# Mutations in a minibinder against threonine synthase

The target was a bacterial threonine synthase, possibly a single domain of it.

Target sequence: MKLLHCLTCGDMILLRPEHRTCFCGASGGHYLEDGETVEQTAGTVSIALHNHDLRTAMQAFHHDPTVWSPLMVFRAYINPHCETDVRYVAPSPPAA

Starting binder: GDDEVDDFLRNTFIVPLKAVRKMFDDMLDDPRPDDGKNGQPVVIVLQPDPKRPDVVRVAIFVVPGKDPDKVREEIRERLRKSPKFRERVRKLQ

A model of the two together, with the target as the first chain:
Amino acid sequence: MKLLHCLTCGDMILLRPEHRTCFCGASGGHYLEDGETVEQTAGTVSIALHNHDLRTAMQAFHHDPTVWSPLMVFRAYINPHCETDVRYVAPSPPAA
Amino acid sequence: GDDEVDDFLRNTFIVPLKAVRKMFDDMLDDPRPDDGKNGQPVVIVLQPDPKRPDVVRVAIFVVPGKDPDKVREEIRERLRKSPKFRERVRKLQ
Repeated sequence: MKLLHCLTCGDMILLRPEHRTCFCGASGGHYLEDGETVEQTAGTVSIALHNHDLRTAMQAFHHDPTVWSPLMVFRAYINPHCETDVRYVAPSPPAA
Repeated sequence: GDDEVDDFLRNTFIVPLKAVRKMFDDMLDDPRPDDGKNGQPVVIVLQPDPKRPDVVRVAIFVVPGKDPDKVREEIRERLRKSPKFRERVRKLQ
């Protein structure tokens, strides 16, 4: 699964078929109809999540989000800009 | 050592608890297959903030040239053993 990291506000968004925007509104993205390719704002970071680690972290977090668990640590990969299944599009209104 | 892992810490930030919970529920409902065939390995840490129960703190460690599984276990061990390390990872740099 692909995660968008906004370099303006630091937000992290799990991408879905419906378009999502970061907390500050500068970045956003979504999956295209092929279910593999995403469009996301140029200048953002694309992160491929290690699904097993992420699922384990989510289950620990969902059980008791007020108690830290060592399972809330997971692997991921920063996708290179040349990845063909990540399409970068013109940014939303730039921060002044 | 401890200093080596600290040097890899790149970002910390805050995300609303409700947004994280919804994102995780969405993942469980429609999990997609793994990808990221050629990516730069990182380790991501989620921590609750006991003073701000409405947020989750997120930290990203970039681990160039190292085994991500070993780095994940090193970070987990240090988080378990060291309150100072937990605070550093929780706070903004």

All structures and effects on binding were computational predictions, and nothing was measured in a laboratory.

## 1. L28M+R32N+I75Y

In the binder, L28 (helix 2) packed on target M58, loop residue R32 engaged target M1, Y31, G35 and N51, and I75 (helix 3) grazed target V73. Predicted binding dropped sharply, so the starting binder remained the working design. No reliable complex emerged, possibly because asparagine lacks arginine's reach.

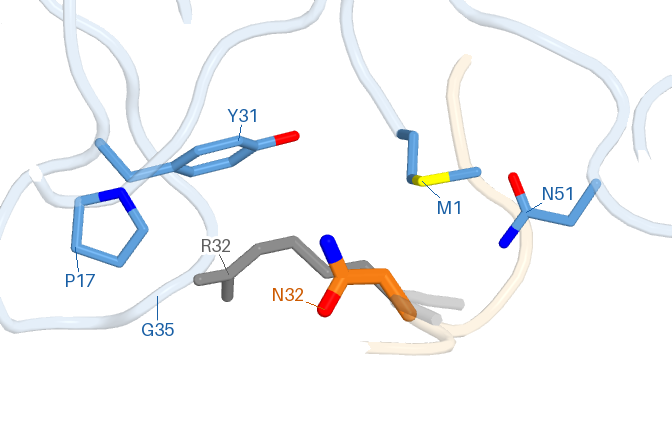
R32N near target M1, Y31, G35 and N51, with the old side chain gray, the new one orange and target residues blue. In every panel, a dashed line is a polar contact in that particular model; the text follows the consensus of the predictions, so the two can differ.

## 2. G39M+Q40K

Loop residue G39 skimmed target Y77 through P80, and Q40 (strand 2) paired with the backbone of target I78. The mutations were harmful to predicted binding. M39 packed on target A48 and Y77 and K40 kept the pairing, so the contacts did not explain the decline.

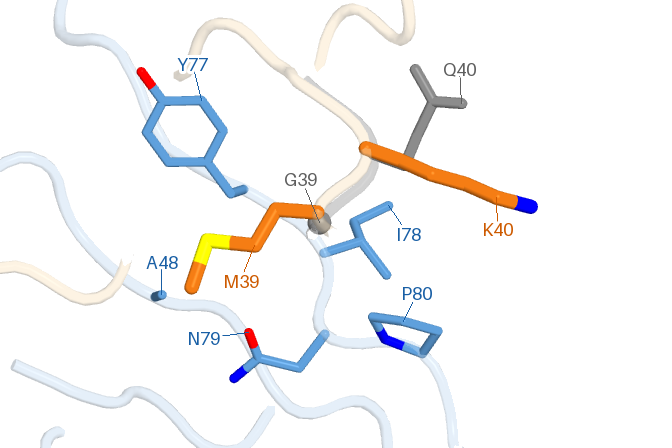
G39M+Q40K near target A48, Y77 and I78.

## 3. F24L+V42T+L46E

F24 (helix 2) lay against target M58 and F61. In strand 2, V42 and L46 paired with the backbones of target A76 and M72, and L46 packed on target F74. Predicted affinity was far lower, with no dependable docking. Polar side chains probably suited this hydrophobic surface poorly.

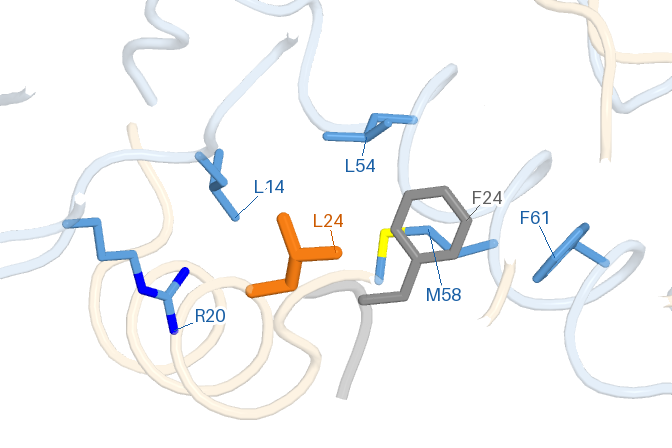
F24L, overlaid on the earlier pose, near target M58 and F61.

## 4. L46T+R72G+R76Q

L46 touched target F74. In helix 3, R72 formed a salt bridge with target D53, and R76 hydrogen-bonded to the backbone of target P70. The mutant was predicted to be strongly detrimental. Its placement was uncertain, perhaps because three contacting side chains changed together and glycine weakened the helix.

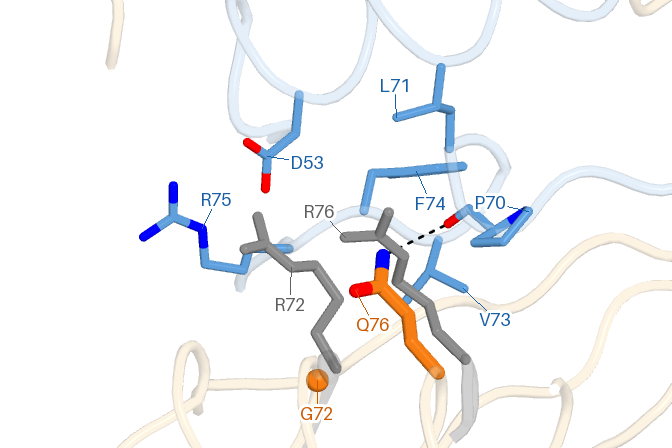
R72G+R76Q near target D53, P70 and V73.

## 5. Q40W+P48I+R76Y

Q40 paired with target I78, loop residue P48 rested on target T66 and W68, and R76 touched target P70 and V73. The mutant was a much weaker predicted binder than the working design. Without a credible complex, the cause remained unclear.

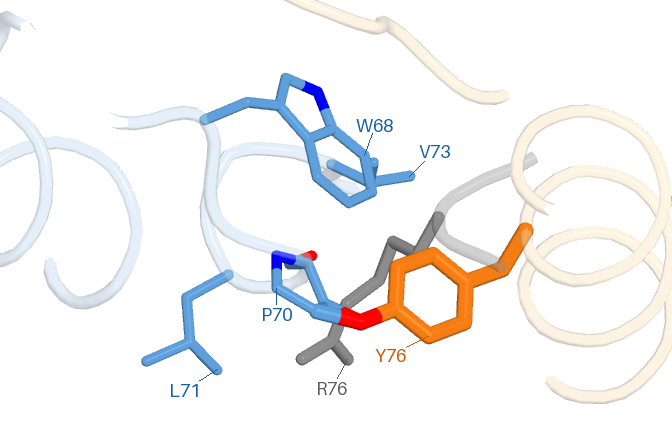
R76Y near target W68, P70 and V73.

## 6. Q40A+R72E

Q40 bonded through its backbone, while R72 lay between target D53 and the like-charged target R75. The predicted effect was a reduction in binding. A40 kept the pairing, and E72 formed a salt bridge with target R75 but approached target D53, whose repulsion may have outweighed the gain.

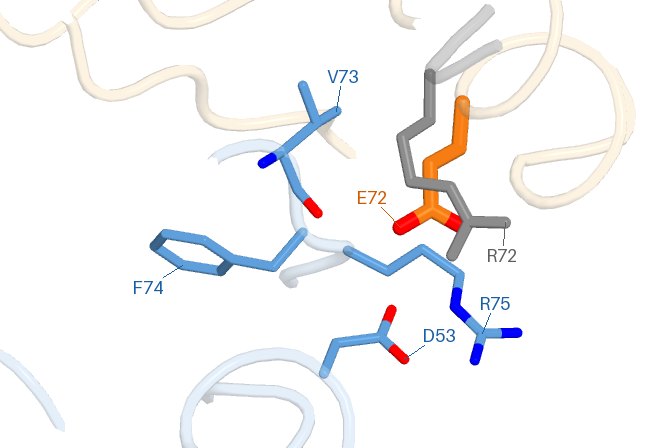
R72E near target D53 and R75.

## 7. F24E+V56A+R72H

F24 and V56 (strand 3) both touched target F61, and R72 bridged to target D53. Predicted binding stayed level, and the working design was retained. E24 packed on target M58 and Q59, A56 still reached target F61, and H72 hydrogen-bonded to the backbone of target V73. Neither the aromatic ring nor the salt bridge appeared essential.

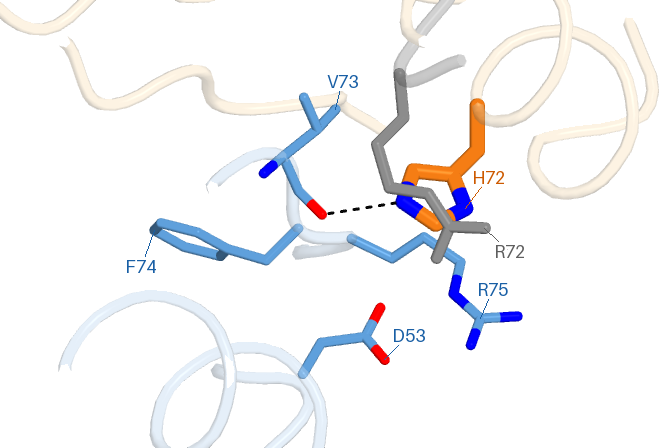
R72H near target D53, V73, F74 and R75.

## 8. D35A+P48R+F61D

Loop residue D35 formed a salt bridge with target K2, P48 touched target W68, and the binder's own F61 (strand 3) had no persistent contact. The mutations were very harmful to predicted binding. No convincing pose resulted, perhaps because the bridge was removed or aspartate destabilized the strand.

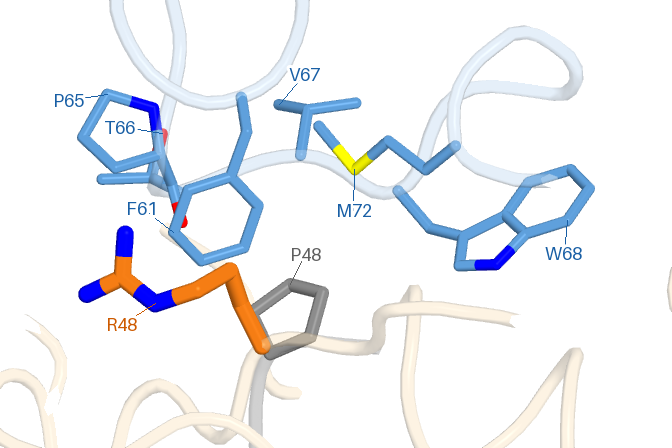
P48R near target T66, V67 and W68.

## 9. D30E+L46K+R80Y

Loop residue D30 brushed target M1 and R16, L46 packed on target F74, and R80 (helix 3) brushed target W68. Predicted affinity was much lower, and docking was unreliable. All three polar replacements of L46 shared this outcome, suggesting a need for hydrophobicity, although none was tested alone.

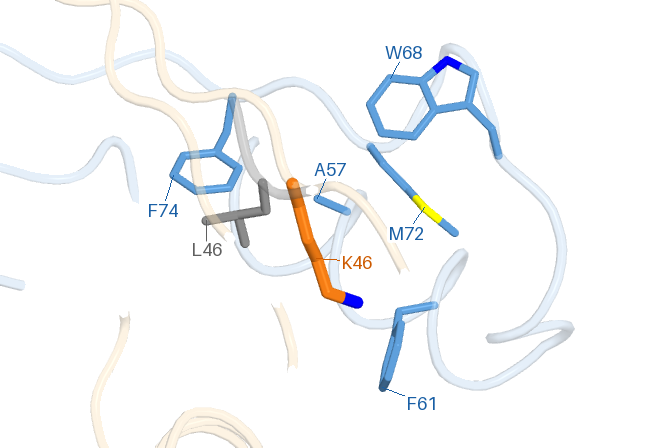
L46K near target M72 and F74.

## 10. V42T+I44V+V56L

In strand 2, V42 packed on target A76 and I78, and I44 on target F74 and A76; V56 touched target F61. The predicted verdict was detrimental. Backbone pairing and the position 56 contact survived, but T42 lost target I78 and V44 lost target A76, suggesting that pairing needed side-chain support.

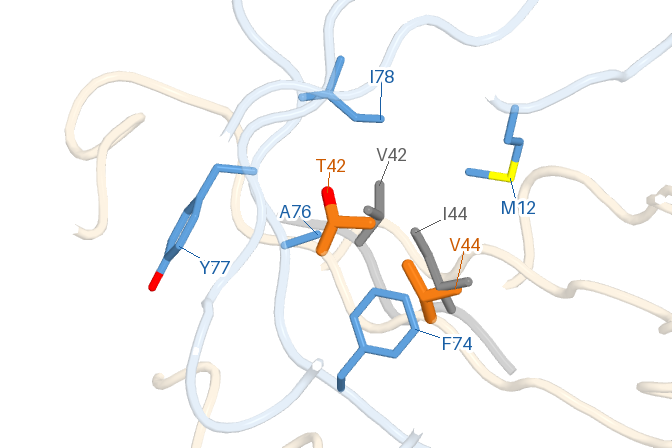
V42T+I44V near target F74, A76 and I78.

## 11. F13W+A19S

F13 (strand 1) packed on target H5, G10 and M12, while A19 (helix 2) had no lasting contact. The mutant was a stronger predicted binder and became the working design. W13 exchanged target M12 for C9, S19 grazed target D11 and F23, and binder V15 gained target D11. Closer packing in this region may have helped.

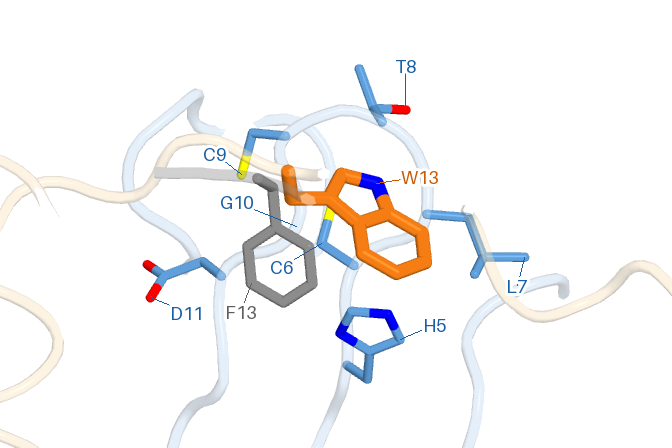
F13W near target H5, C9 and G10.

## 12. P16S+D34W+P41I

P16 (strand 1) packed on target F23, loop residue D34 hydrogen-bonded to target N51, and P41 (strand 2) touched target Y77. The effect was a large reduction in predicted binding. S16 lost its contact, I41 kept its own, and W34 packed broadly, including on target H50 and Y77. That packing apparently could not replace the lost hydrogen bonds and proline contact.

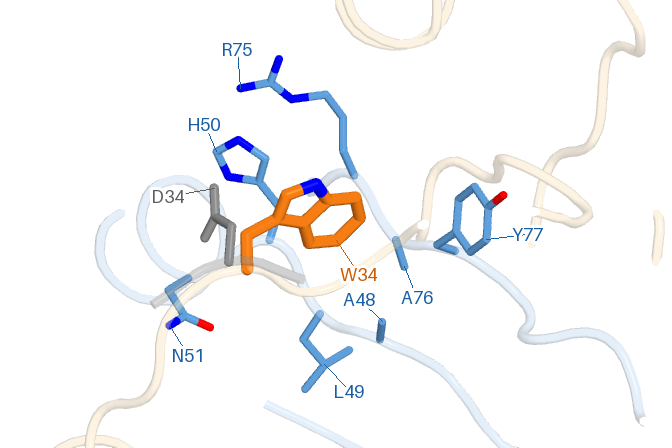
D34W near target H50, N51 and Y77.

## 13. Q40F+I44V+R72E

Q40 paired with target I78, I44 packed on target M12 and F74, and R72 bridged to target D53. Predicted binding fell steeply. F40 kept the pairing, but V44 lost target M12 and E72 again neighbored target D53. Reduced packing and repulsion were plausible causes.

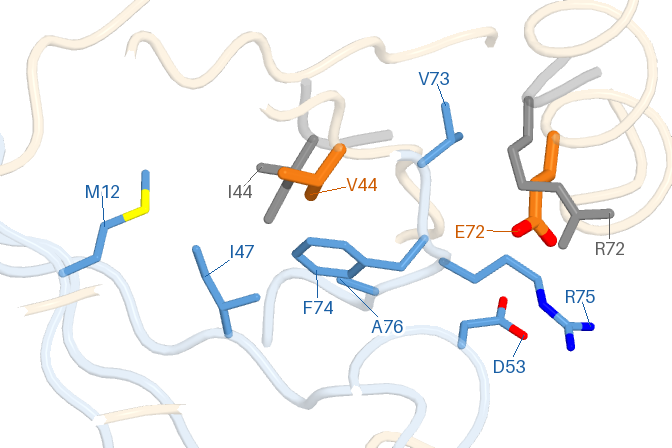
I44V+R72E near target M12, D53, F74 and R75.

## 14. P41E+V42A+R76H

P41 touched target Y77, V42 packed on target A76 and I78, and R76 hydrogen-bonded to the backbones of target P70 and V73. The combination was severely harmful to predicted binding. E41 kept its contact, but A42 packed only on target I78 and H76 lost both bonds, probably through insufficient reach.

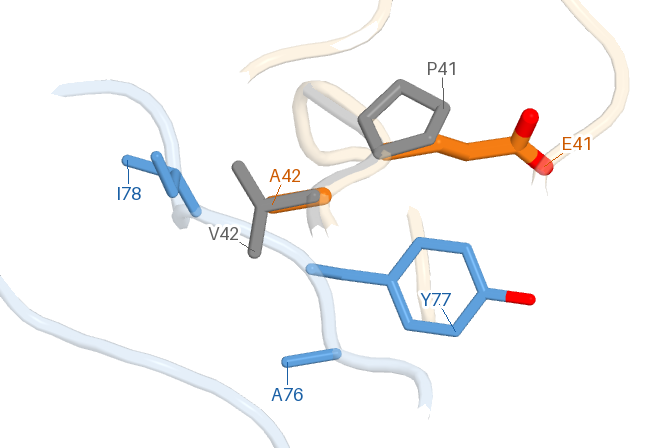
P41E+V42A near target A76, Y77 and I78.

## 15. F8H+W13Y+P16V

F8 (helix 1) made no stable contact, W13 packed on target H5, C9 and G10, and P16 on target F23. Predicted affinity was far lower. Neither H8 nor Y13 held the target, and V16 only grazed target D11. Strand 1 appeared to have lost much of its grip, for reasons not traceable to one mutation.

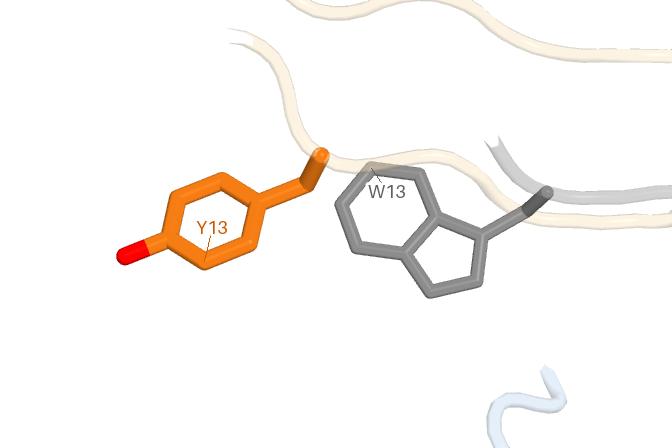
W13Y, with the earlier binder overlaid on the mutant's pose.

## 16. P16L+F24W+R86H

P16 touched target F23, F24 touched target L54, A57, M58 and F61, and R86 (helix 4) touched target W68. The mutant was predicted to be detrimental. H86 kept its contact, W24 retained only target L54 and M58, and L16 disengaged. Every replacement of P16 thus lost target F23, suggesting that proline's shape mattered.

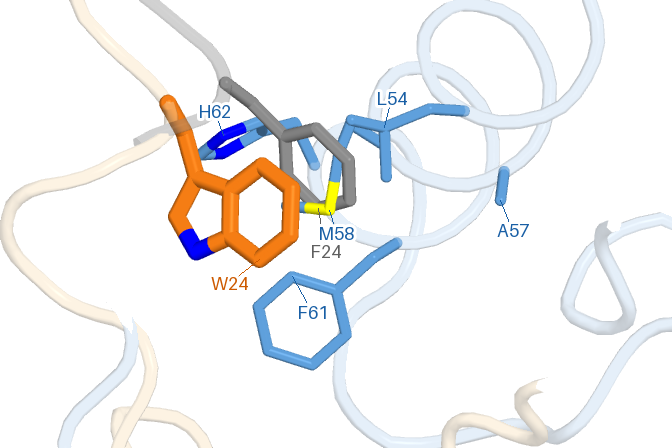
F24W near target L54, M58 and F61.

## 17. E4I+K22R+F24Y

E4 (helix 1) had no regular contact, K22 (helix 2) lay near target R20, and F24 packed between target L54 and F61. The mutant was predicted to bind more strongly and became the working design. I4 stayed clear, R22 packed on target R20 despite their like charges, and Y24 touched target M58, Q59 and H62. Its hydroxyl may have suited these more polar surroundings, and binder S19 gained a hydrogen bond to target D11.

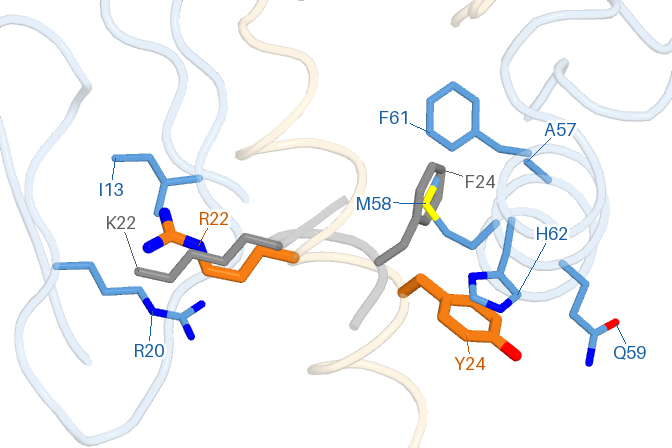
K22R+F24Y near target R20, M58, Q59 and H62.

## 18. Y24F+K37E+L79V

Y24 touched target M58, Q59 and H62, loop residue K37 touched target Y77, and L79 (helix 3) touched target W68. The predicted effect was a reduction in binding. E37 and V79 kept those partners, while F24 resumed its earlier contacts and the S19 hydrogen bond disappeared. This was consistent with a polar preference at position 24, without isolating it.

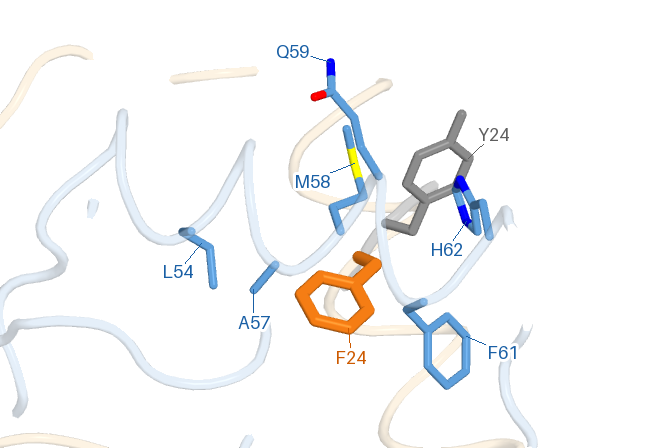
Y24F near target L54, M58, F61 and H62.

## 19. W13F+Y24R+P68I

W13 hydrogen-bonded to target H5 and packed on target L7 and G10, Y24 lay beside target M58, and P68 (helix 3) touched target R75. Predicted binding rose, and the mutations were kept. F13 regained target M12, R24 packed on target M58 and hydrogen-bonded to target H63, and I68 added target Y77. Any of these could have contributed.

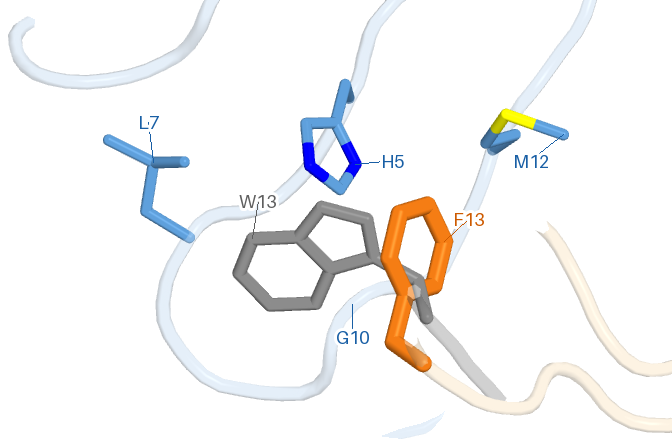
W13F near target H5, L7, G10 and M12.

## What the predictions favored

The best design was mutant 19, which differed from the start by E4I+A19S+K22R+F24R+P68I. It had a confidently modelled interface and far better predicted binding.

Final binder: GDDIVDDFLRNTFIVPLKSVRRMRDDMLDDPRPDDGKNGQPVVIVLQPDPKRPDVVRVAIFVVPGKDIDKVREEIRERLRKSPKFRERVRKLQ

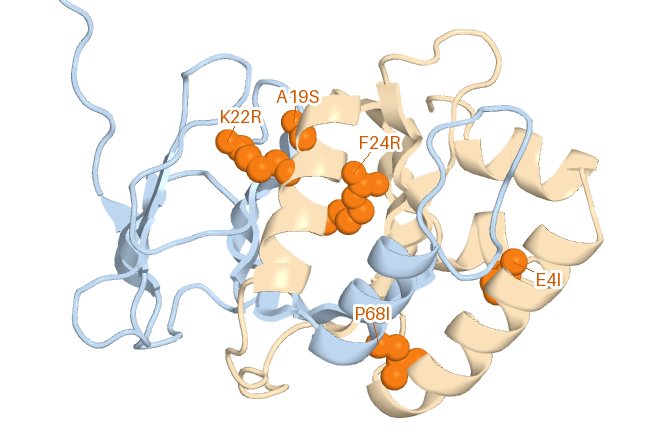
The final complex, with the target pale blue, the binder pale orange and side chains that differ from the start as orange spheres.

Most mutations were combined, so individual preferences remained inferences. The predictions favored pairing binder strand 2 with target M72, F74, A76 and I78, supported by hydrophobic V42, I44 and L46. They favored phenylalanine or tryptophan at binder position 13, against target H5 and G10, and proline at 16, against target F23.

In helix 2, binder M23 and M27 covered target L54 and M58. Position 24 appeared best served by a long, polar-tipped side chain that could pack on target M58 and reach target H62 or H63. The favored designs also kept binder R32, D34 and D35 near target N51 and K2, R76 near target V73, and R72 beside target D53, although histidine was tolerated at 72.

The predictions argued against polar or smaller side chains at binder positions 42, 44 and 46, glutamate at 72, replacing P16 or R76, and trading the hydrogen bonds of D34 for bulk.